The binder covers a broad surface of a peptidyl-prolyl cis-trans isomerase from Actinomycetota, where a hydrophobic patch formed by strands, a loop and a helix adjoins loops rich in charged residues.

Target sequence: MPVKKGDTVFVHYSGKLEDGMEFDSSEGRDPLAFEVGSGQVVLGFDEAVIGMEEGEKKDVTISPENGYGEYKQELMKDFSRSMLGTNQVTEGQTVQLQTPDDQVVSATVYKLSDDVVTFDFNHPLAGKTLCFEIELVGIK

Starting antibody Fv: VH: EVQLQQSGPDLVKPGASVKISCKTSGYTSLFYIYHWVKQSHGKSLEWIGGIDFYFGYTSYNQKFKDKATMTVDKSSSTGYMELRSLTSEDSAVYYCTRSRGFERNSGVFEYWGQGTLVTVSS VL: DIQMTQTTSSLSASLGDRVTITCSASQGISNNLNWYQQKPDGTVKLLIYYTDTLASGVPSRFSGSGSGTDYSLTISNLEPEDIATYYCQQLKSAPATFGGGTKLEIK

Folding the sequences together gives this model.
């Protein structure tokens, strides 16, 4: 029976960005298992498996909207370097910041200058197109 | 083959902090989550939290949010967990384990480190 | 939080026996259940994921079953290397939670 929302599926996959960088693969590993429509994977991947039959292979291009979202320039924010105090950080480092409402968020140190630190609060794959090859191994 | 190598055992005093390391070697994807799991002597396993290796996002078990801090070092493929304000109740074996970064929930813990014994002496 | 319960904390069996270890969840987990083996030396490995799928390298004498809130792990032909503690773990929702473990000993 074809995959439907609520099924648990087992897949092999390979994932690349548009520039050809492979970011993940199930090669040499057990199949990925997830419940379709549960939010365990990005929306475009969830949608791609609906209607697949066991043994079917499918190439999928997932737009940012259906992946990790569009890149948002307003989430690139400058702060005074003094907020770091004596902490040492480097460009490209991921840091954990506490919001005023006591939430912990992650950001990437985008740029350091003498006076300013720029944090990027975007998901690192925001604005990226995801290219997958998916093989449906099983449905449960 | 992916292997997780944890730092060696620690004997620490109450009120101190300890930082445990977990280094990944072997073939691996870019997207995985380090998880930390506590096992008190002869007891069950408790999930402390997880940190996305590539993206740095964290999720903590509410029970441990004031006790543990997780970090990663991408250049060395190493995850860290710092335990602070140690008491005798923090004496345990601590495991690192990994799940796929593609999974957003608890995940399947595919690879396990050998465990790190932490002993808090009075 | 979803609570996982293994009511049998310790189990003794003879070599060659068929052994069944049970695990229940405080609410339905839709087969989002894994089994782990912890050897006496502390080594932990994944045995079964998503109720009944064997992880790579796990002998076929291990099997899993269940649905809803009730799950089990079966060893069909007990061998000496199966001396271990077995834990279930749900992955339906955060936080990840484990059963209390079932220690298996050979008579």
């Amino acid at each position: 029976m074809p995959v439907k929302k609520g099924d648990t599926v087992f897949v092999h996959y390979s994932g690349k960005l548009e520039d050809g960088m492979e970011f993940d693969s199930s090669e040499g590993r057990d199949p990925l298992a997830f419940e379709v429509g549960s939010g365990q994977v990005v929306l475009g991947f969830d949608e791609a498996v609906i209607g697949m039959e066991e043994g079917e292979k499918k190439d999928v291009t997932i737009s940012p909207e259906n992946g990790y979202g569009e890149y948002k320039q307003e989430l690139m924010k400058d702060f005074s370097r003094s907020m770091l105090g004596t902490n040492q950080v480097t460009e490209g480092q991921t840091v954990q910041l506490q919001t005023p409402d006591d939430q912990v968020v992650s950001a990437t140190v985008y740029k350091l200058s003498d006076d300013v630190v720029t944090f990027d609060f975007n998901h690192p794959l925001a604005g990226k197109t995801l290219c997958f090859e998916i093989e449906l191994v099983g449905i449960k | 083959e992916v292997q997780l190598q944890q730092s060696g055992p620690d004997l620490v005093k109450p009120g101190a902090s300890v930082k445990i390391s977990c280094k990944t070697s072997g073939y691996t994807s870019l997207f995985y989550i380090y998880h930390w799991v506590k096992q008190s002597h002869g007891k069950s396993l408790e999930w402390i939290g997880g940190i996305d290796f590539y993206f740095g996002y964290t999720s903590y078990n509410q029970k441990f949010k004031d006790k543990a801090t997780m970090t990663v070092d991408k250049s060395s493929s190493t995850g860290y967990m710092e335990l602070r304000s140690l008491t005798s109740e923090d004496s345990a074996v601590y495991y690192c384990t990994r799940s796929r970064g593609f999974e957003r929930n608890s995940g399947v813990f595919e690879y396990w480190g050998q465990g790190t014994l932490v002993t808090v002496s009075s | 939080d979803i609570q996982m319960t293994q009511t049998t904390s310790s189990l003794s069996a003879s070599l060659g026996d068929r052994v069944t270890i049970t695990c229940s969840a405080s609410q339905g987990i839709s087969n989002n259940l894994n089994w782990y083996q912890q050897k006496p030396d502390g080594t932990v490995k994944l045995l079964i994921y998503y109720t009944d799928t064997l992880a790579s390298g796990v002998p076929s004498r291990f099997s899993g079953s269940g649905s809803g809130t009730d799950y089990s792990l079966t060893i069909s032909n007990l061998e000496p290397e199966d001396i271990a503690t077995y834990y279930c773990q749900q992955l339906k929702s955060a936080p990840a939670t484990f059963g209390g473990g079932t220690k298996l000993e050979i008579k």

Numbering runs sequentially along each chain, and residues without a heavy-chain or light-chain label belong to the target. At the start, CDR-H3 meets the patch at L32, V41, F45 and F132. CDR-H1 lies against F23 and D24, CDR-H2 covers the H123–L125 loop, and CDR-L2 reaches T8, F10 and K140. All structures and outcomes here come from computed predictions of the interface, with no affinity measured.

## Trial 1: CDR-H1 and CDR-H2

For heavy-chain S29Y, F31Y and Y54G, the model predicts impaired binding. The mutations remove a serine that hydrogen-bonds to D24, add a hydroxyl to the ring resting on F23, and delete a side chain that grazes M21. The variant cannot be placed reliably, so its contacts are unknown. The starting design remains the current lead.

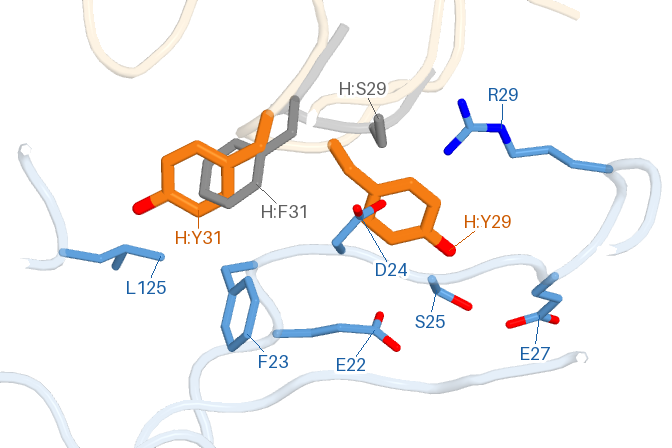
Heavy-chain S29Y and F31Y near F23, D24 and L125, with old side chains gray, new ones orange and target residues blue. In every panel, a dashed line is a polar contact in that particular model; the text counts only contacts that most of the models share.

## Trial 2: Three aromatic positions

Judged against the current lead, heavy-chain F31G and Y57F with light-chain Y50S confer diminished predicted binding. Rings that cover F23, T8 and F10 disappear, as does the tyrosine hydroxyl that bonds to the H123 backbone. Lost packing is a plausible cause, but the new pose is uncertain.

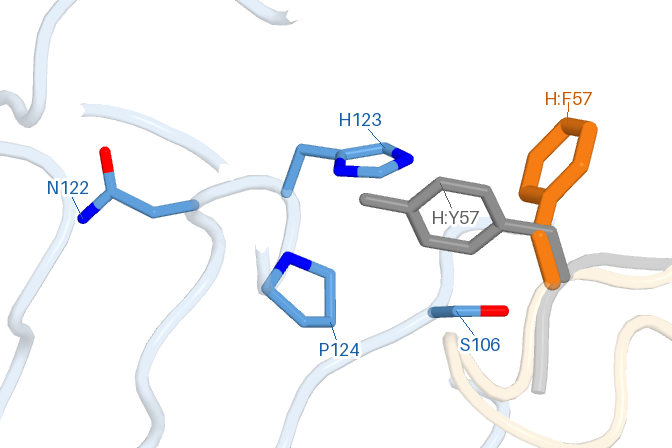
Heavy-chain Y57F, laid onto the earlier design's pose, near S106, H123 and P124.

## Trial 3: CDR-H2, CDR-H3 and CDR-L2

With heavy-chain F55H and R104G and light-chain S56K in place, the binder is predicted to underperform the current lead. The original phenylalanine lies across H123–L125, the arginine pairs its backbone with Q40, and the serine hydrogen-bonds to D30. No dependable structure shows which of these interactions suffers.

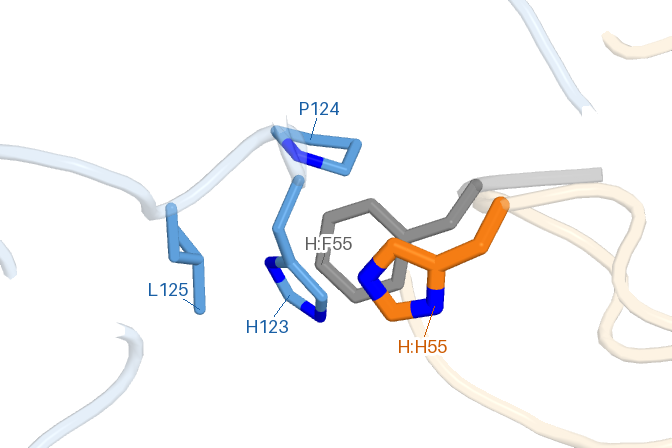
Heavy-chain F55H beside H123, P124 and L125.

## Trial 4: CDR-H2 and CDR-H3

Modelling heavy-chain F55S, Y57D and G107L gives impaired binding. Both aromatic rings against H123 and P124 become small polar groups, while leucine replaces a glycine with no consistent target contact. Removing the rings together may leave that loop poorly covered, although the binding geometry is unresolved.

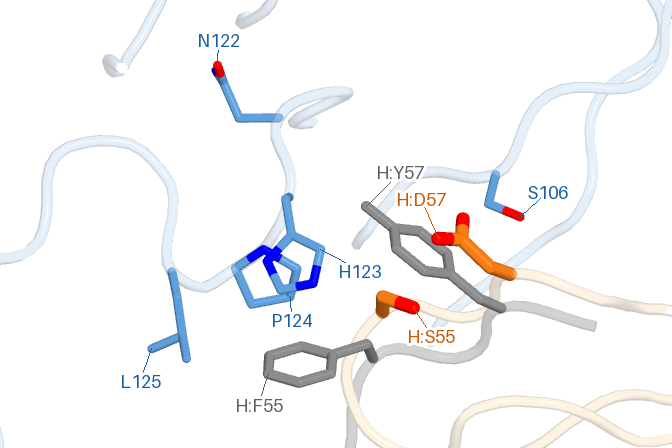
Heavy-chain F55S and Y57D near S106 and the H123–L125 loop.

## Trial 5: CDR-H3 and the CDR-L2 region

Relative to the current lead, heavy-chain N105L with light-chain Y49K and A55I confers weaker predicted binding. Light-chain Y49, a framework residue, rests against F10, D30 and A33 and hydrogen-bonds to the P31 backbone. The other two positions only skim the target. Exchanging the broad ring for a flexible, charged lysine is therefore the likeliest cause, though no reliable pose confirms it.

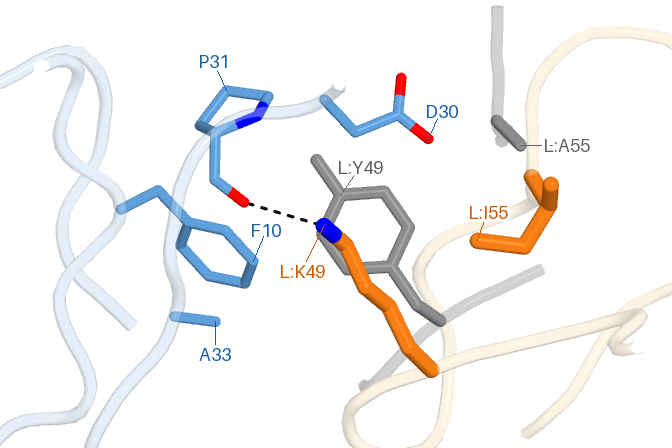
Light-chain Y49K and A55I near F10, D30, P31 and A33.

## Trial 6: All three heavy-chain CDRs

Carrying heavy-chain F31L, F55S and E103L, the binder far outperforms the current lead in the prediction, and all three mutations carry forward. Heavy-chain L31 reaches D24 and L125 as well as F23. Heavy-chain L103 keeps the contact with L32, a nonpolar partner that probably suits leucine better than glutamate.

Heavy-chain S55 only brushes the loop that phenylalanine covered, and heavy-chain Y54 now settles onto P124 and L125. Heavy-chain K74 gains a hydrogen bond to T94, while heavy-chain Y57 loses H123 and heavy-chain M70 loses its bond to Q96. No single mutation can take the credit, and heavy-chain F55S also appears in the unfavorable trial 4.

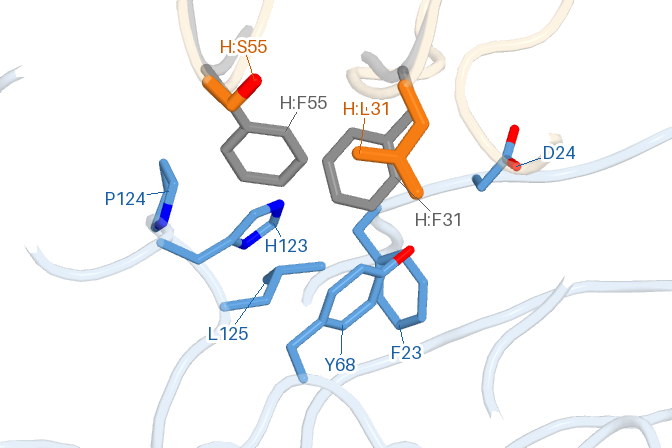
Heavy-chain F31L and F55S near F23, D24, P124 and L125.

## Trial 7: Two tyrosines and CDR-L1

The computed result for heavy-chain Y54H and Y111W with light-chain N31G is impaired binding. The histidine retains P124 but loses L125, whereas the tryptophan turns a glancing contact with R29 into packing. The light-chain position makes no lasting contact either way. A smaller, more polar ring may cover the nonpolar loop less well.

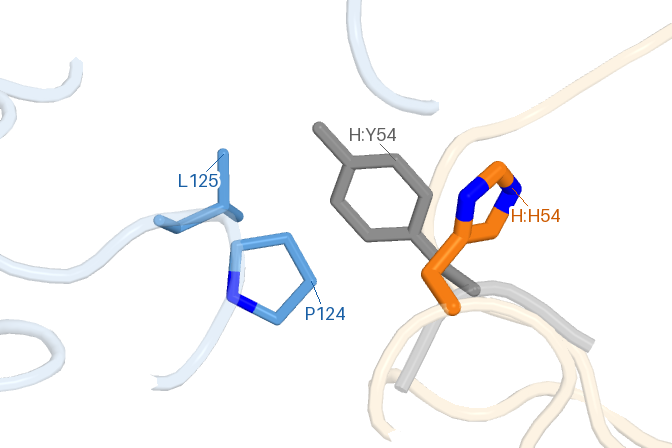
Heavy-chain Y54H beside P124 and L125.

## Trial 8: A valine and two acids

Compared with the current lead, heavy-chain L30V and Y54D with light-chain Y50E confer greatly diminished predicted binding. The valine preserves both packing and backbone pairing with F23. The aspartate keeps P124 but loses L125, and the glutamate keeps F10 but loses K140 and T8, including the T8 hydrogen bond. Carboxylates are costly to bury and probably substitute poorly for these tyrosine rings.

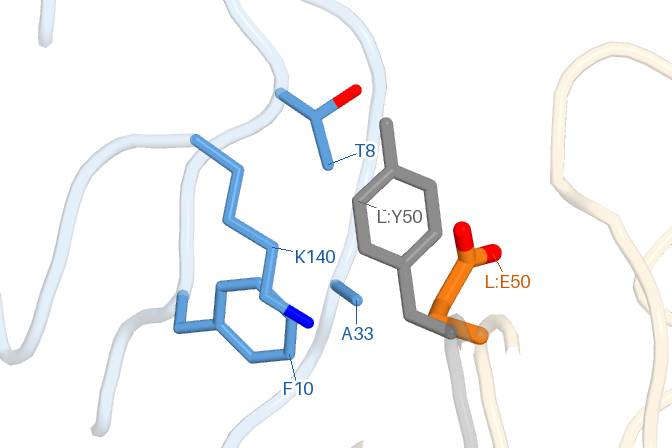
Light-chain Y50E near T8, F10 and K140.

## Trial 9: Heavy-chain positions 30, 56 and 100

With heavy-chain L30V, G56S and R100W, the binder is expected to fall far below the current lead. The original arginine lies along R29 and L32 and hydrogen-bonds to the D30 backbone, while the glycine's backbone bonds to Q96 and S106. Added bulk could disturb either site, whereas the valine keeps its F23 contacts in trial 8. The model settles on no clear arrangement, leaving the cause open.

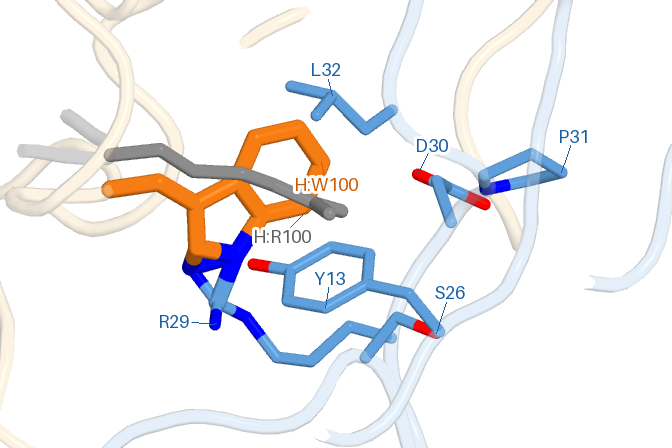
Heavy-chain R100W near R29, D30 and L32.

## Trial 10: A leucine isomer

For heavy-chain L31I alone, the model predicts severely impaired binding. Isoleucine still meets F23 and D24 and adds a backbone hydrogen bond with F23, but no longer reaches L125. Farther away, heavy-chain F102 loses packing with V42 and heavy-chain R104 with Q40, although light-chain Y49 gains A33. Since the isomers are similarly hydrophobic, branching next to the backbone probably fits this site poorly.

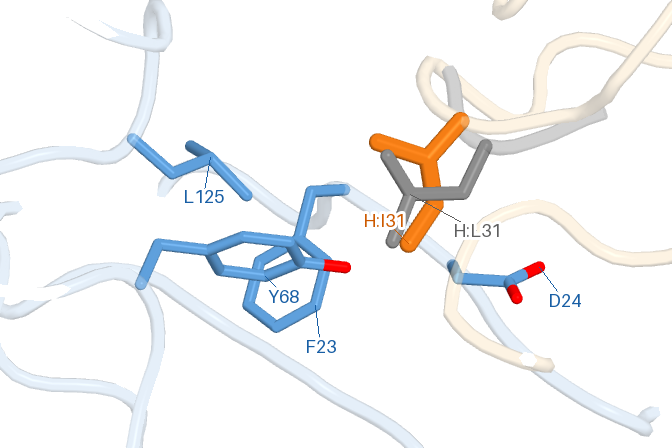
Heavy-chain L31I among F23, D24, Y68 and L125.

## Trial 11: Heavy-chain position 103

Judged against the current lead, heavy-chain L103V confers improved predicted binding and is carried forward. Valine keeps leucine's contact with L32 and adds Q40. A compact nonpolar side chain seems to fit more snugly between these two residues.

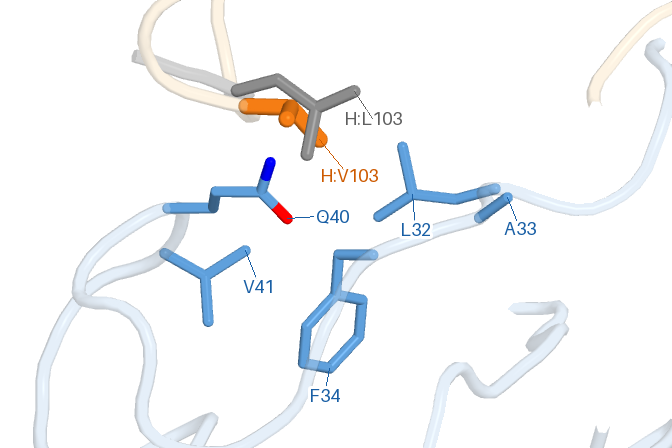
Heavy-chain L103V near L32, F34 and Q40.

## Trial 12: CDR-H1, CDR-H3 and CDR-L2

With heavy-chain L31N and R100K and light-chain S56R in place, the modelled binder greatly underperforms the current lead. A polar amide replaces the leucine against F23, D24 and L125, lysine replaces the arginine along R29 and L32, and a long charged residue replaces the serine whose backbone bonds to D30. Trial 10 makes the leucine change a suspect, but the new contacts cannot be established.

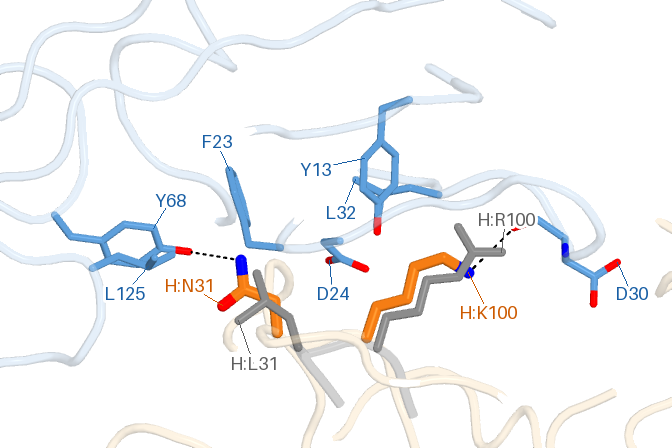
Heavy-chain R100K and L31N near F23, D24, D30 and L32.

## Trial 13: Two glycines and a methionine

The prediction for heavy-chain Y27G, R100G and F102M is impaired binding. The glycines give up packing against R29 and hydrogen bonds to the S25 and D30 backbones. Methionine stays on L32, F45 and F132, trading V41 and V42 for Y13. Heavy-chain R98 and R100 no longer put positive charge near R29, but that relief apparently does not offset the losses.

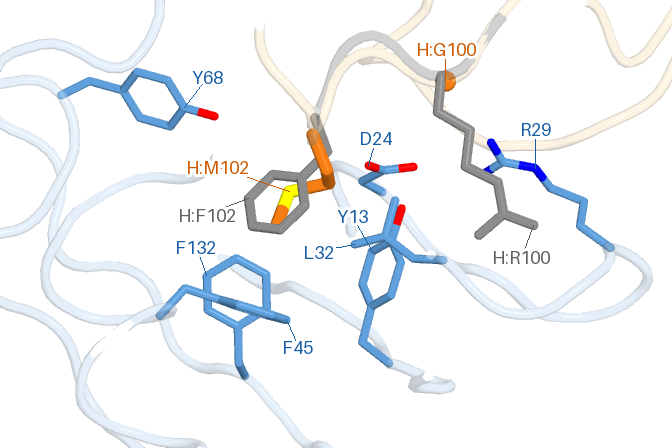
Heavy-chain F102M and R100G near Y13, R29, L32, F45 and F132.

## Trial 14: Two basic residues and an alanine

Against the current lead, heavy-chain S29R and R100K with light-chain L54A confer much weaker predicted binding. Lysine reproduces the old arginine's contacts, and alanine gives up only a faint touch on D30. The larger changes are in CDR-H1: heavy-chain R29 lacks serine's hydrogen bond to D24, heavy-chain L30 leaves F23 for D24, S25 and the target's R29, and heavy-chain L31 loses L125. This suggests that the bulky new arginine displaces the loop.

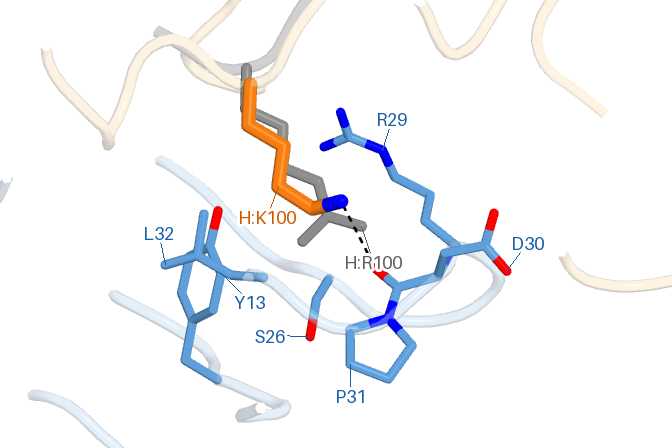
Heavy-chain R100K near the target's R29, D30 and L32.

## Trial 15: Two leucines and a tryptophan

With heavy-chain Y54L and F102L and light-chain T53W, the binder is predicted to outperform the current lead, and all three are kept. Heavy-chain L54 holds both P124 and L125, unlike histidine or aspartate. Heavy-chain L102 retains L32, F45 and F132 and exchanges V41 and V42 for Y13. Light-chain W53 gives up a hydrogen bond to K140 but spreads from F10 onto P31, V137 and G138.

Elsewhere, heavy-chain L30 gains M21 and heavy-chain Y111 hydrogen-bonds to R29. Heavy-chain L31 loses L125, so that contact alone is unlikely to explain trial 10. Broader nonpolar coverage may account for the gain, though no mutation is isolated.

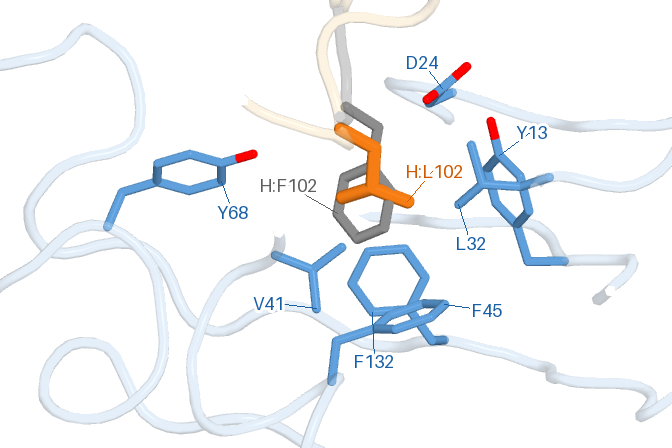
Heavy-chain F102L among Y13, L32, F45 and F132.

## The resulting design

The trial 15 variant is the best overall, with a confidently modelled interface and far better predicted binding than the start. It carries heavy-chain F31L, Y54L, F55S, F102L and E103V, plus light-chain T53W.

Final sequence: VH: EVQLQQSGPDLVKPGASVKISCKTSGYTSLLYIYHWVKQSHGKSLEWIGGIDFLSGYTSYNQKFKDKATMTVDKSSSTGYMELRSLTSEDSAVYYCTRSRGLVRNSGVFEYWGQGTLVTVSS VL: DIQMTQTTSSLSASLGDRVTITCSASQGISNNLNWYQQKPDGTVKLLIYYTDWLASGVPSRFSGSGSGTDYSLTISNLEPEDIATYYCQQLKSAPATFGGGTKLEIK

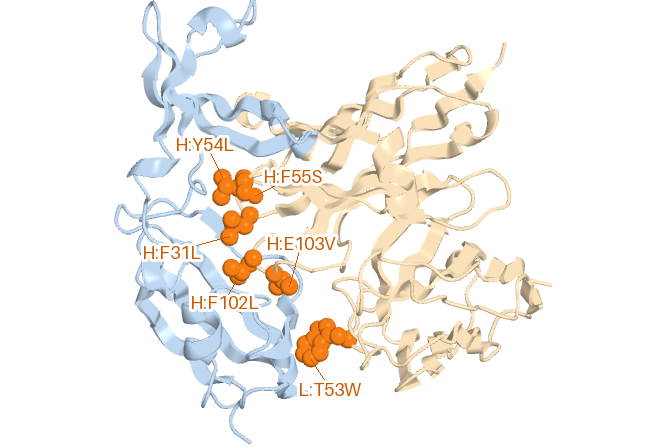
The whole final complex, with the target pale blue, the binder pale orange and side chains that differ from the start as orange spheres.

## What the target wants

The predictions favor nonpolar side chains of the proper shape: heavy-chain L102 against Y13, L32, F45 and F132, heavy-chain V103 against L32, F34 and Q40, and heavy-chain L31 against F23 and D24. The last two preferences have the firmest support, since single mutations test them. At heavy-chain position 54, leucine or tyrosine can span P124 and L125. Around F10, the favored design uses the aromatic rings of light-chain Y49, Y50 and W53.

It also retains polar anchors: heavy-chain S29 on D24, heavy-chain R100 on the D30 backbone despite the nearby R29, and backbone pairing of heavy-chain L30 with F23 and heavy-chain R104 with Q40. Salt bridges from heavy-chain E110 to R29 and light-chain D52 to K140 persist but are untested.

The predictions most directly disfavor isoleucine at heavy-chain position 31. Combined mutations argue more tentatively against bulk at heavy-chain position 29, histidine, aspartate or glycine at heavy-chain position 54, replacing heavy-chain R100, and putting charged residues in place of light-chain Y49 or Y50.